# Side-chain requirements of a minibinder against a streptococcal LysR family regulator

This site on a LysR family transcriptional regulator from Streptococcus poses a mixed chemical problem. A binder must cover a largely aliphatic surface spread over several helices while accommodating the charged side chains and backbone groups among them. The binder here is a 63-residue minibinder that faces the site with two helices. No experiment stands behind the structures or binding outcomes below; all are computed predictions.

Target sequence: MDIRVLQYFVSIAEEKSISKAAQKRHITQPTLSRQMKDLEEELGTQLLHRGSREISLTEDGHYLYNRALEILSLVDKTTNNLVDKGPISGPIAIGAAEGRSIKTVIDQAKAFQEEFPNTRLDVTSGNADDIIEKINAGILDLGIVAREVNHEHFKSMALPSQEAWGVLLPKDHPLASQKSLQLKDLEPYPLIITNQKEGRNLFLERVGKKAKLAATFNLVYNASLMVESGMGVAITWPNLINTDSPTGPLTFIPLTDDLPDINLHLIWKRNSQQSRVVQSFLKFLKENL

Starting binder sequence: MEERIAEGDRRLNAAFREEISIFKRSLARADGPGARQAAREAFERGLMRATQRFTRYVEEESQ

Folding the sequences together gives this model.
């Protein structure tokens, strides 16, 4: 088995057809079929179910496929890093939770782009679970998440964060005249809270057993529309929705509960080879944050 | 650089053949599904270690 045979195996798994994979790899179907049979013989196991309609993977095939993707990604990134000795350039793919404190990373990305003008920042918004999944799939290089991650699989760097929890509600709401609130004060009212299980469970537990969940969200802007429509009150952090306008319909009231701090972490996969531009950006962040 | 990458590829492919030899011996001795799974996991770790050695070898001369 060599790297080329692994590439062929991955192509067959993705195309679900030996004929289509052979076409894309510019080799004959009999040649590709023989190389897969030789691979299976060499490993002493079947990797492919050769069904009447389409190719599928055996259990052993799934294990090899997942590993082959990792191996091929590392080899490709290593080779590309060495061949591309030109200026630092190319994309940095970042997944991020929505939060004002993410601006710290954005400001550094702007400063990095001034030094390396042929770089591009590609940002995807999402919750922590979505971001982690996309990093593991190699779609994202980096993530910014509002919780700790499993250090067996990820490296992390703490980011500055000073955000505290509060309540987004209409200016005419009964609670809008308060200078501060406790979670127990929300029990009479329908709640709009994060769709993430840990945050949702924390807030429902602290509000009380009679808490009424009206909606969940993954984007604070959508939560603000639900609040404006009278669906309930939203638990979130400040400075995501403009509540400073005298004519705007919404206000933000801080919570005084002893709640976990909002801690942002920059994360990346522990044993993943990053591109030159991503490595340079990580170094830049470590030096300037 | 092309010469370093080509030598790195030869070393990686040789390491893969060694890992297959180890895996085949482990699989031949495996008694039951648990032992077969352990052999598979060891093989996967071996392939990853070989790939990491490749990256170190090739990158060592590029710095």

Each variant is made from the best design so far and ranked against it, and its mutations are carried forward only if it ranks higher. Mutated positions always belong to the binder.

## 1. R17->L + Q52->T

R17, on the first helix, only grazes target M1, and Q52, on the second, has no stable target contact. With both mutations, modelled binding drops. The variant cannot be placed confidently on the target. The sparse original contacts do not explain this, and neither mutation can be singled out.

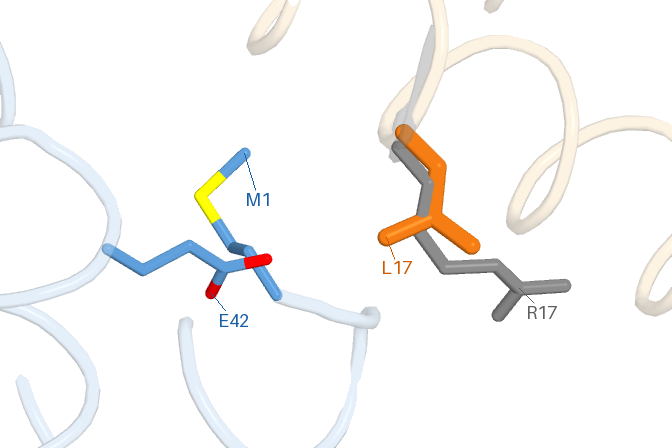
R17->L near target M1 and E42, with the old side chain gray, the new one orange and target residues blue. These views use one predicted model apiece and draw its polar contacts as dashes; the text follows the consensus of the predictions, so the two can differ.

## 2. M1->S

Binder M1, in the N-terminal loop, rests against target L82. On this prediction, M1->S leaves binding about the same. Serine makes no lasting contact, which suggests that the terminal methionine contributes little.

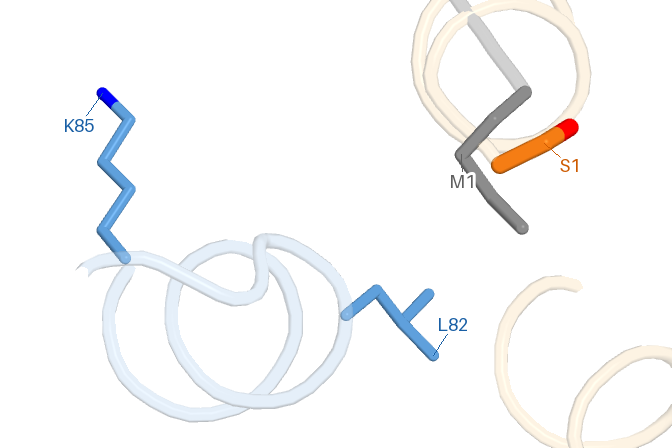
M1->S near target L82 and K85.

## 3. F16->V

F16, on the first helix, sits among the nonpolar target residues M1, L6 and I71. Under F16->V, interaction with the target is predicted to be disfavoured. No reliable binding mode emerges. Valine branches close to the backbone and may suit this helical position poorly while failing to replace the ring's contacts.

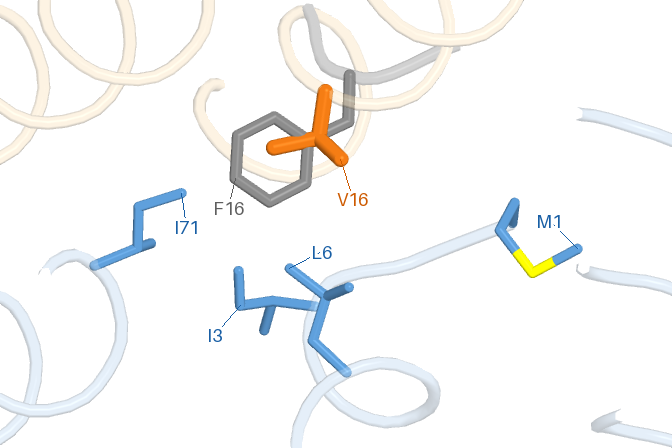
F16->V among target M1, I3, L6 and I71.

## 4. E44->D + L47->A

On the second helix, E44 forms a salt bridge with target R67, and L47 contacts target M1 and I71. The doubly shortened form performs worse in the model than the best design so far, and its position on the target is uncertain. Loss of either the charge pair or the nonpolar packing could be responsible.

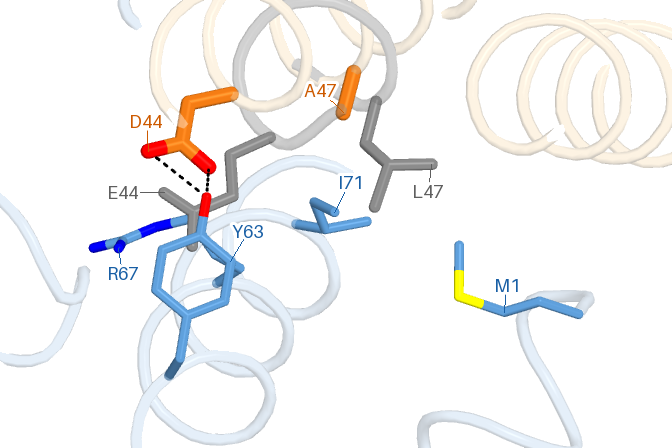
E44->D + L47->A with target M1, Y63, R67 and I71.

## 5. E44->D

Here E44, the partner of target R67, is shortened alone. Predicted affinity is roughly maintained. D44 still touches target R67 but loses the salt bridge, and binder M48 now meets that arginine too. The bridge therefore seems dispensable, which points to L47->A, alone or in combination, as the liability in variant 4.

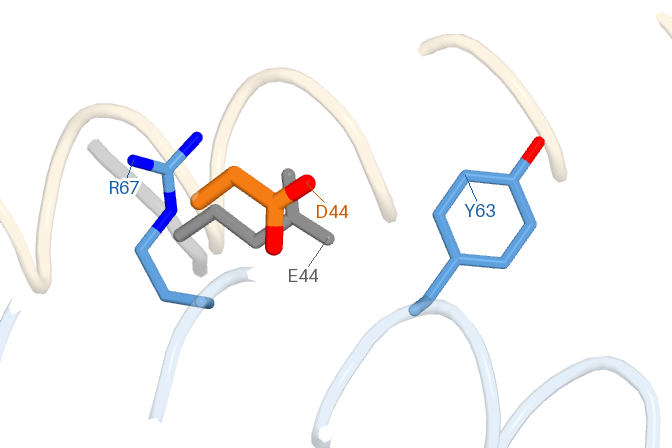
E44->D beside target Y63 and R67.

## 6. R4->I

R4, near the start of the first helix, has no persistent contact with the target. R4->I improves predicted binding and is carried forward. I4 brushes target L82, and binder T55 gains a hydrogen bond to target T78. An aliphatic side chain plausibly suits the leucine's surroundings better than a charge, although the direct contact is slight.

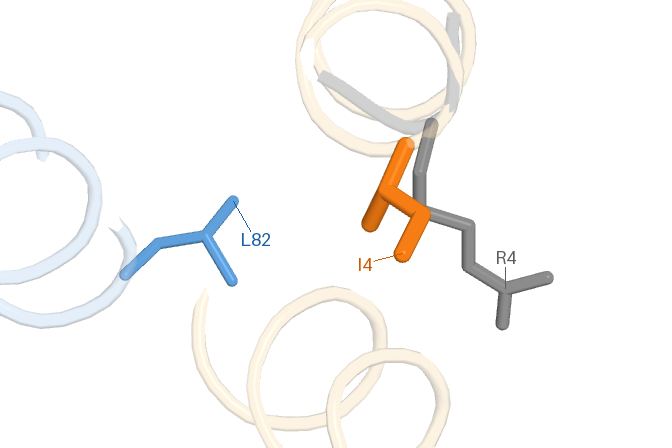
R4->I near target L82.

## 7. F16->V

In the design carrying I4, the F16 ring contacts target M1, D2, I3, L6 and I71. With F16->V, modelled binding drops sharply. Again no dependable complex forms, so the benefit of I4 does not appear to offset valine at this position.

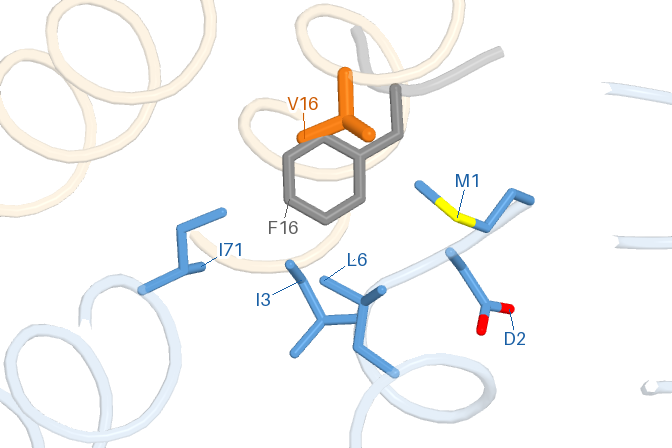
F16->V among target M1, D2, I3, L6 and I71.

## 8. I20->A

I20, one helical turn beyond F16, lies against target M1, E42 and L43. On this prediction, I20->A makes binding much stronger, and it is retained. A20 touches only target E42, but binder K24 now hydrogen-bonds to the backbone of target E41 and contacts target L43 and G44. Removing bulk probably lets the first helix settle more closely, and alanine's preference for helices may help.

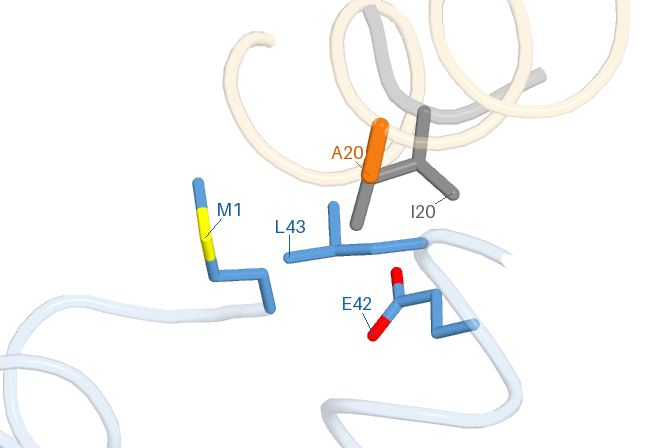
I20->A beside target M1, E42 and L43.

## 9. T51->K

T51, on the second helix, meets target I71 and L74. Under T51->K, the interaction is expected to be disfavoured. Lysine keeps both contacts and adds a salt bridge to target E70. Elsewhere, contacts with target I3 and Y63 appear, but binder Q37 loses its hydrogen bond to target Y63, E44 its bridge to target R67, and L47 its contact with target M1. Accommodating a long, charged side chain may cost more than the new ion pair returns.

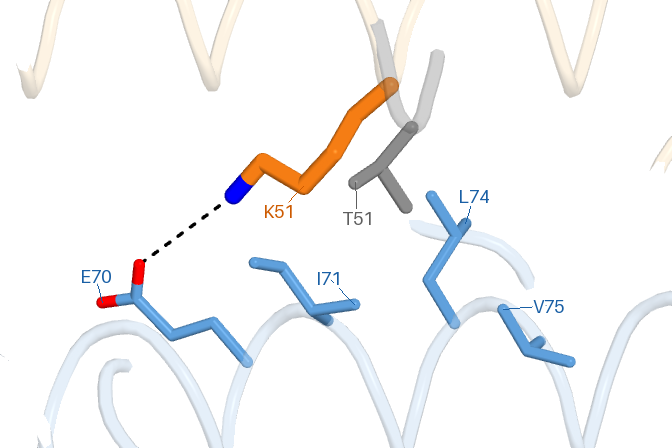
T51->K with target E70, I71, L74 and V75.

## 10. E44->G + T55->I

E44 contacts target Y63 and pairs with target R67, while T55, further along the second helix, touches target T78. This form is predicted to outperform the best design so far, and both mutations are kept. I55 spans target L74 and T78, whereas G44 scarcely reaches target R67. Binder Q37 loses its hydrogen bond to target Y63, and T51 its contact with target I71. Broader nonpolar packing by I55 is a plausible explanation, but the two effects are not separated.

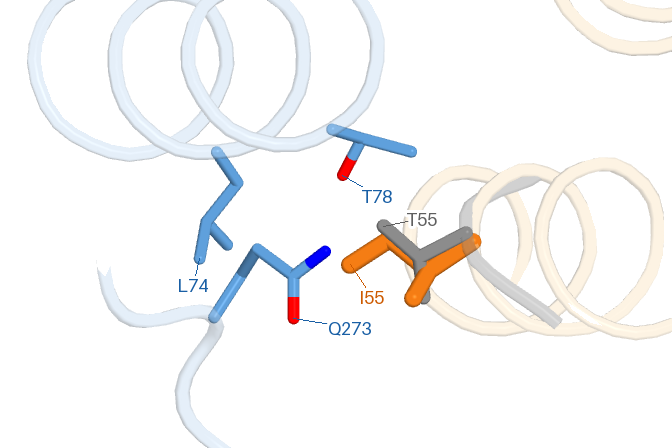
T55->I with target L74, T78 and Q273.

## 11. M1->S + R56->D

Binder M1 leans on target L82, and R56, on the second helix, has no regular target partner. Following both mutations, computed affinity is essentially maintained. S1 keeps the contact with target L82 and D56 makes none, suggesting that the charge reversal falls outside the interface.

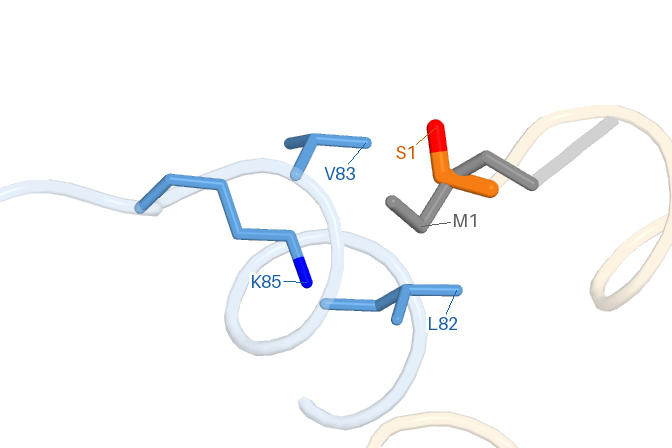
M1->S near target L82, V83 and K85.

## 12. F16->G

F16 still contacts target M1, D2, I3, L6 and I71, and glycine removes its side chain entirely. F16->G has little effect on predicted binding. G16 only skims target M1, and binder I4 loses target L82, but binder R17 gains a salt bridge to target D2 and S62 reaches target L82.

These gains may compensate, or the design now carrying A20, G44 and I55 may depend less on the ring. Because valine is tested only in earlier backgrounds, its shape and its context remain competing explanations for the contrast.

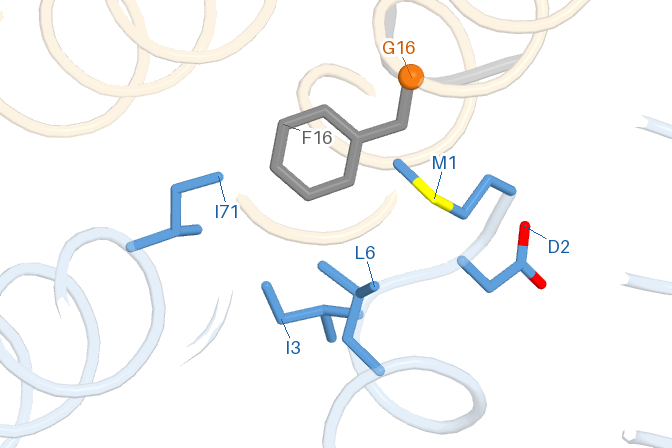
F16->G among target M1, D2, I3, L6 and I71.

## 13. M1->V + L47->I

Binder M1 touches target L82, and L47 lies against target M1 and I71. With both mutations, modelled binding holds steady. V1 contacts target L82 and V83, while I47 retains only target I71. Both positions stay nonpolar, which may be sufficient, though small opposing effects could also cancel.

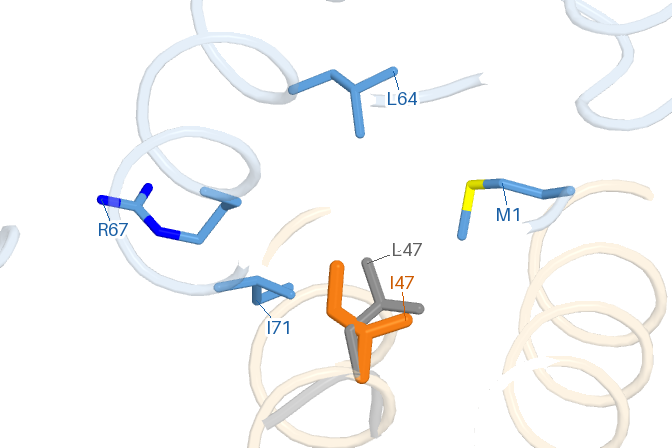
L47->I with target M1, L64, R67 and I71.

## 14. F43->D + I55->L

On the second helix, F43 covers target M1 and L43, and I55 covers target L74 and T78. On this prediction, the pair makes binding weaker. L55 keeps the same partners, whereas D43 leaves the nonpolar patch and hydrogen-bonds to target Y63, and several contacts shift elsewhere. Replacing a ring with a carboxylate beside hydrophobic residues is the likelier cause, although it is not tested alone.

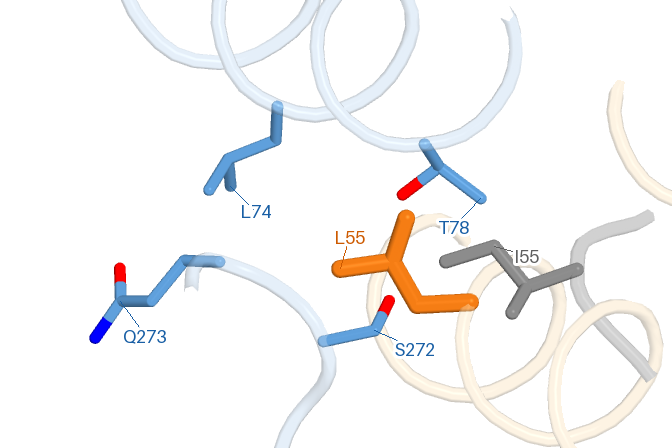
I55->L with target L74, T78, S272 and Q273.

## 15. F16->M + M48->Y

F16 occupies its site around the target's N-terminus, and M48, on the second helix, contacts target E70 and L74. Under this variant, the modelled interaction is largely unaffected. M16 preserves all of the ring's partners, as a flexible nonpolar substitute might, while Y48 has no sustained contact. New contacts from binder D9, R17 and S62 may offset that loss.

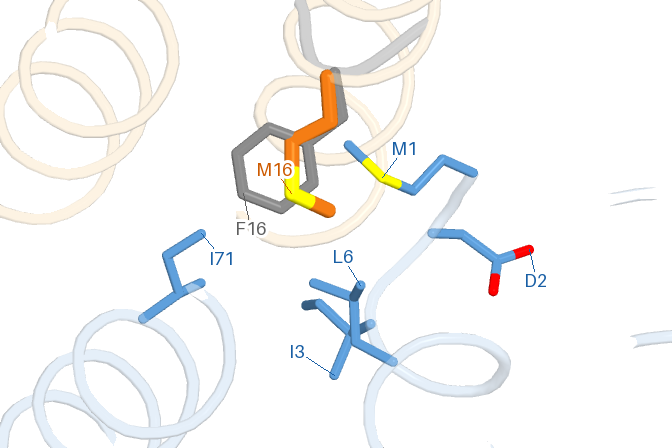
F16->M among target M1, D2, I3, L6 and I71.

## 16. K24->P

K24, late in the first helix, hydrogen-bonds to the backbone of target E41 and touches target L43 and G44. The K24->P form is predicted to perform on a par with the best design so far. Proline keeps only the contact with target L43, so the hydrogen bond seems unlikely to account alone for the gain in variant 8. The contacts do not explain why a residue that usually disrupts helices is tolerated.

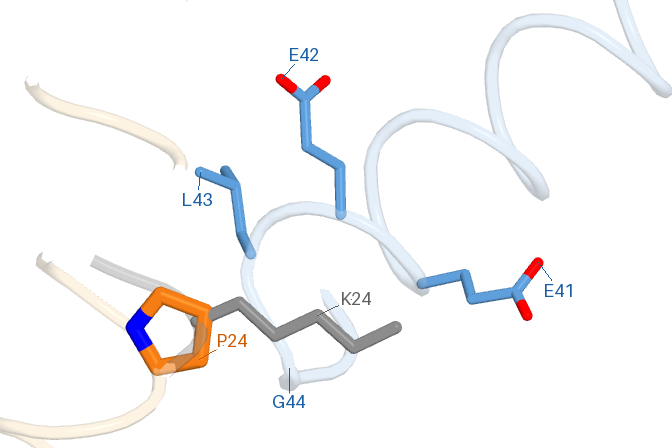
K24->P beside target E41, E42, L43 and G44.

## The highest-ranked design

Variant 10 is the overall best. It carries R4->I + I20->A + E44->G + T55->I, ranks far above the starting design in predicted binding, and has a confidently modelled interface.

Final binder sequence: MEEIIAEGDRRLNAAFREEASIFKRSLARADGPGARQAAREAFGRGLMRATQRFIRYVEEESQ

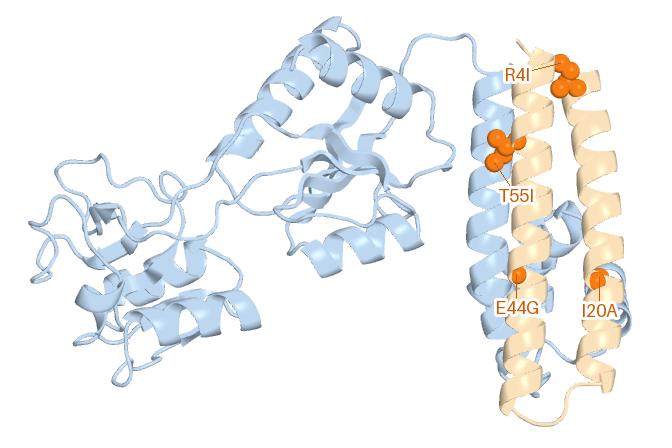
The whole final complex, with the target pale blue, the binder pale orange and side chains that differ from the start as orange spheres.

## What the target asks of a binder

The predictions favour a broad nonpolar face across both helices. Binder F16, F23, F43 and L47 cover the patch formed by target M1, L6, L43 and I71. Binder T51, F54, I55 and V58 follow the target helix from L74 to L82, with I4 and I5 covering its end. Aliphatic side chains are favoured at position 4 and, together with G44, at position 55. Position 20 does much better with a small alanine than with isoleucine. Methionine at 16 and isoleucine at 47 are tolerated in the pairs tested.

Polar contacts complete the modelled interface, including untested salt bridges from binder R36 and R40 to target D60. The bridge from position 44 and the hydrogen bond from position 24 appear optional, and position 1 is permissive. The predictions argue against lysine at 51 and valine at 16, although the best design tolerates glycine at 16. Less directly, the paired mutations argue against aspartate at 43, alanine at 47, and leucine at 17 combined with threonine at 52.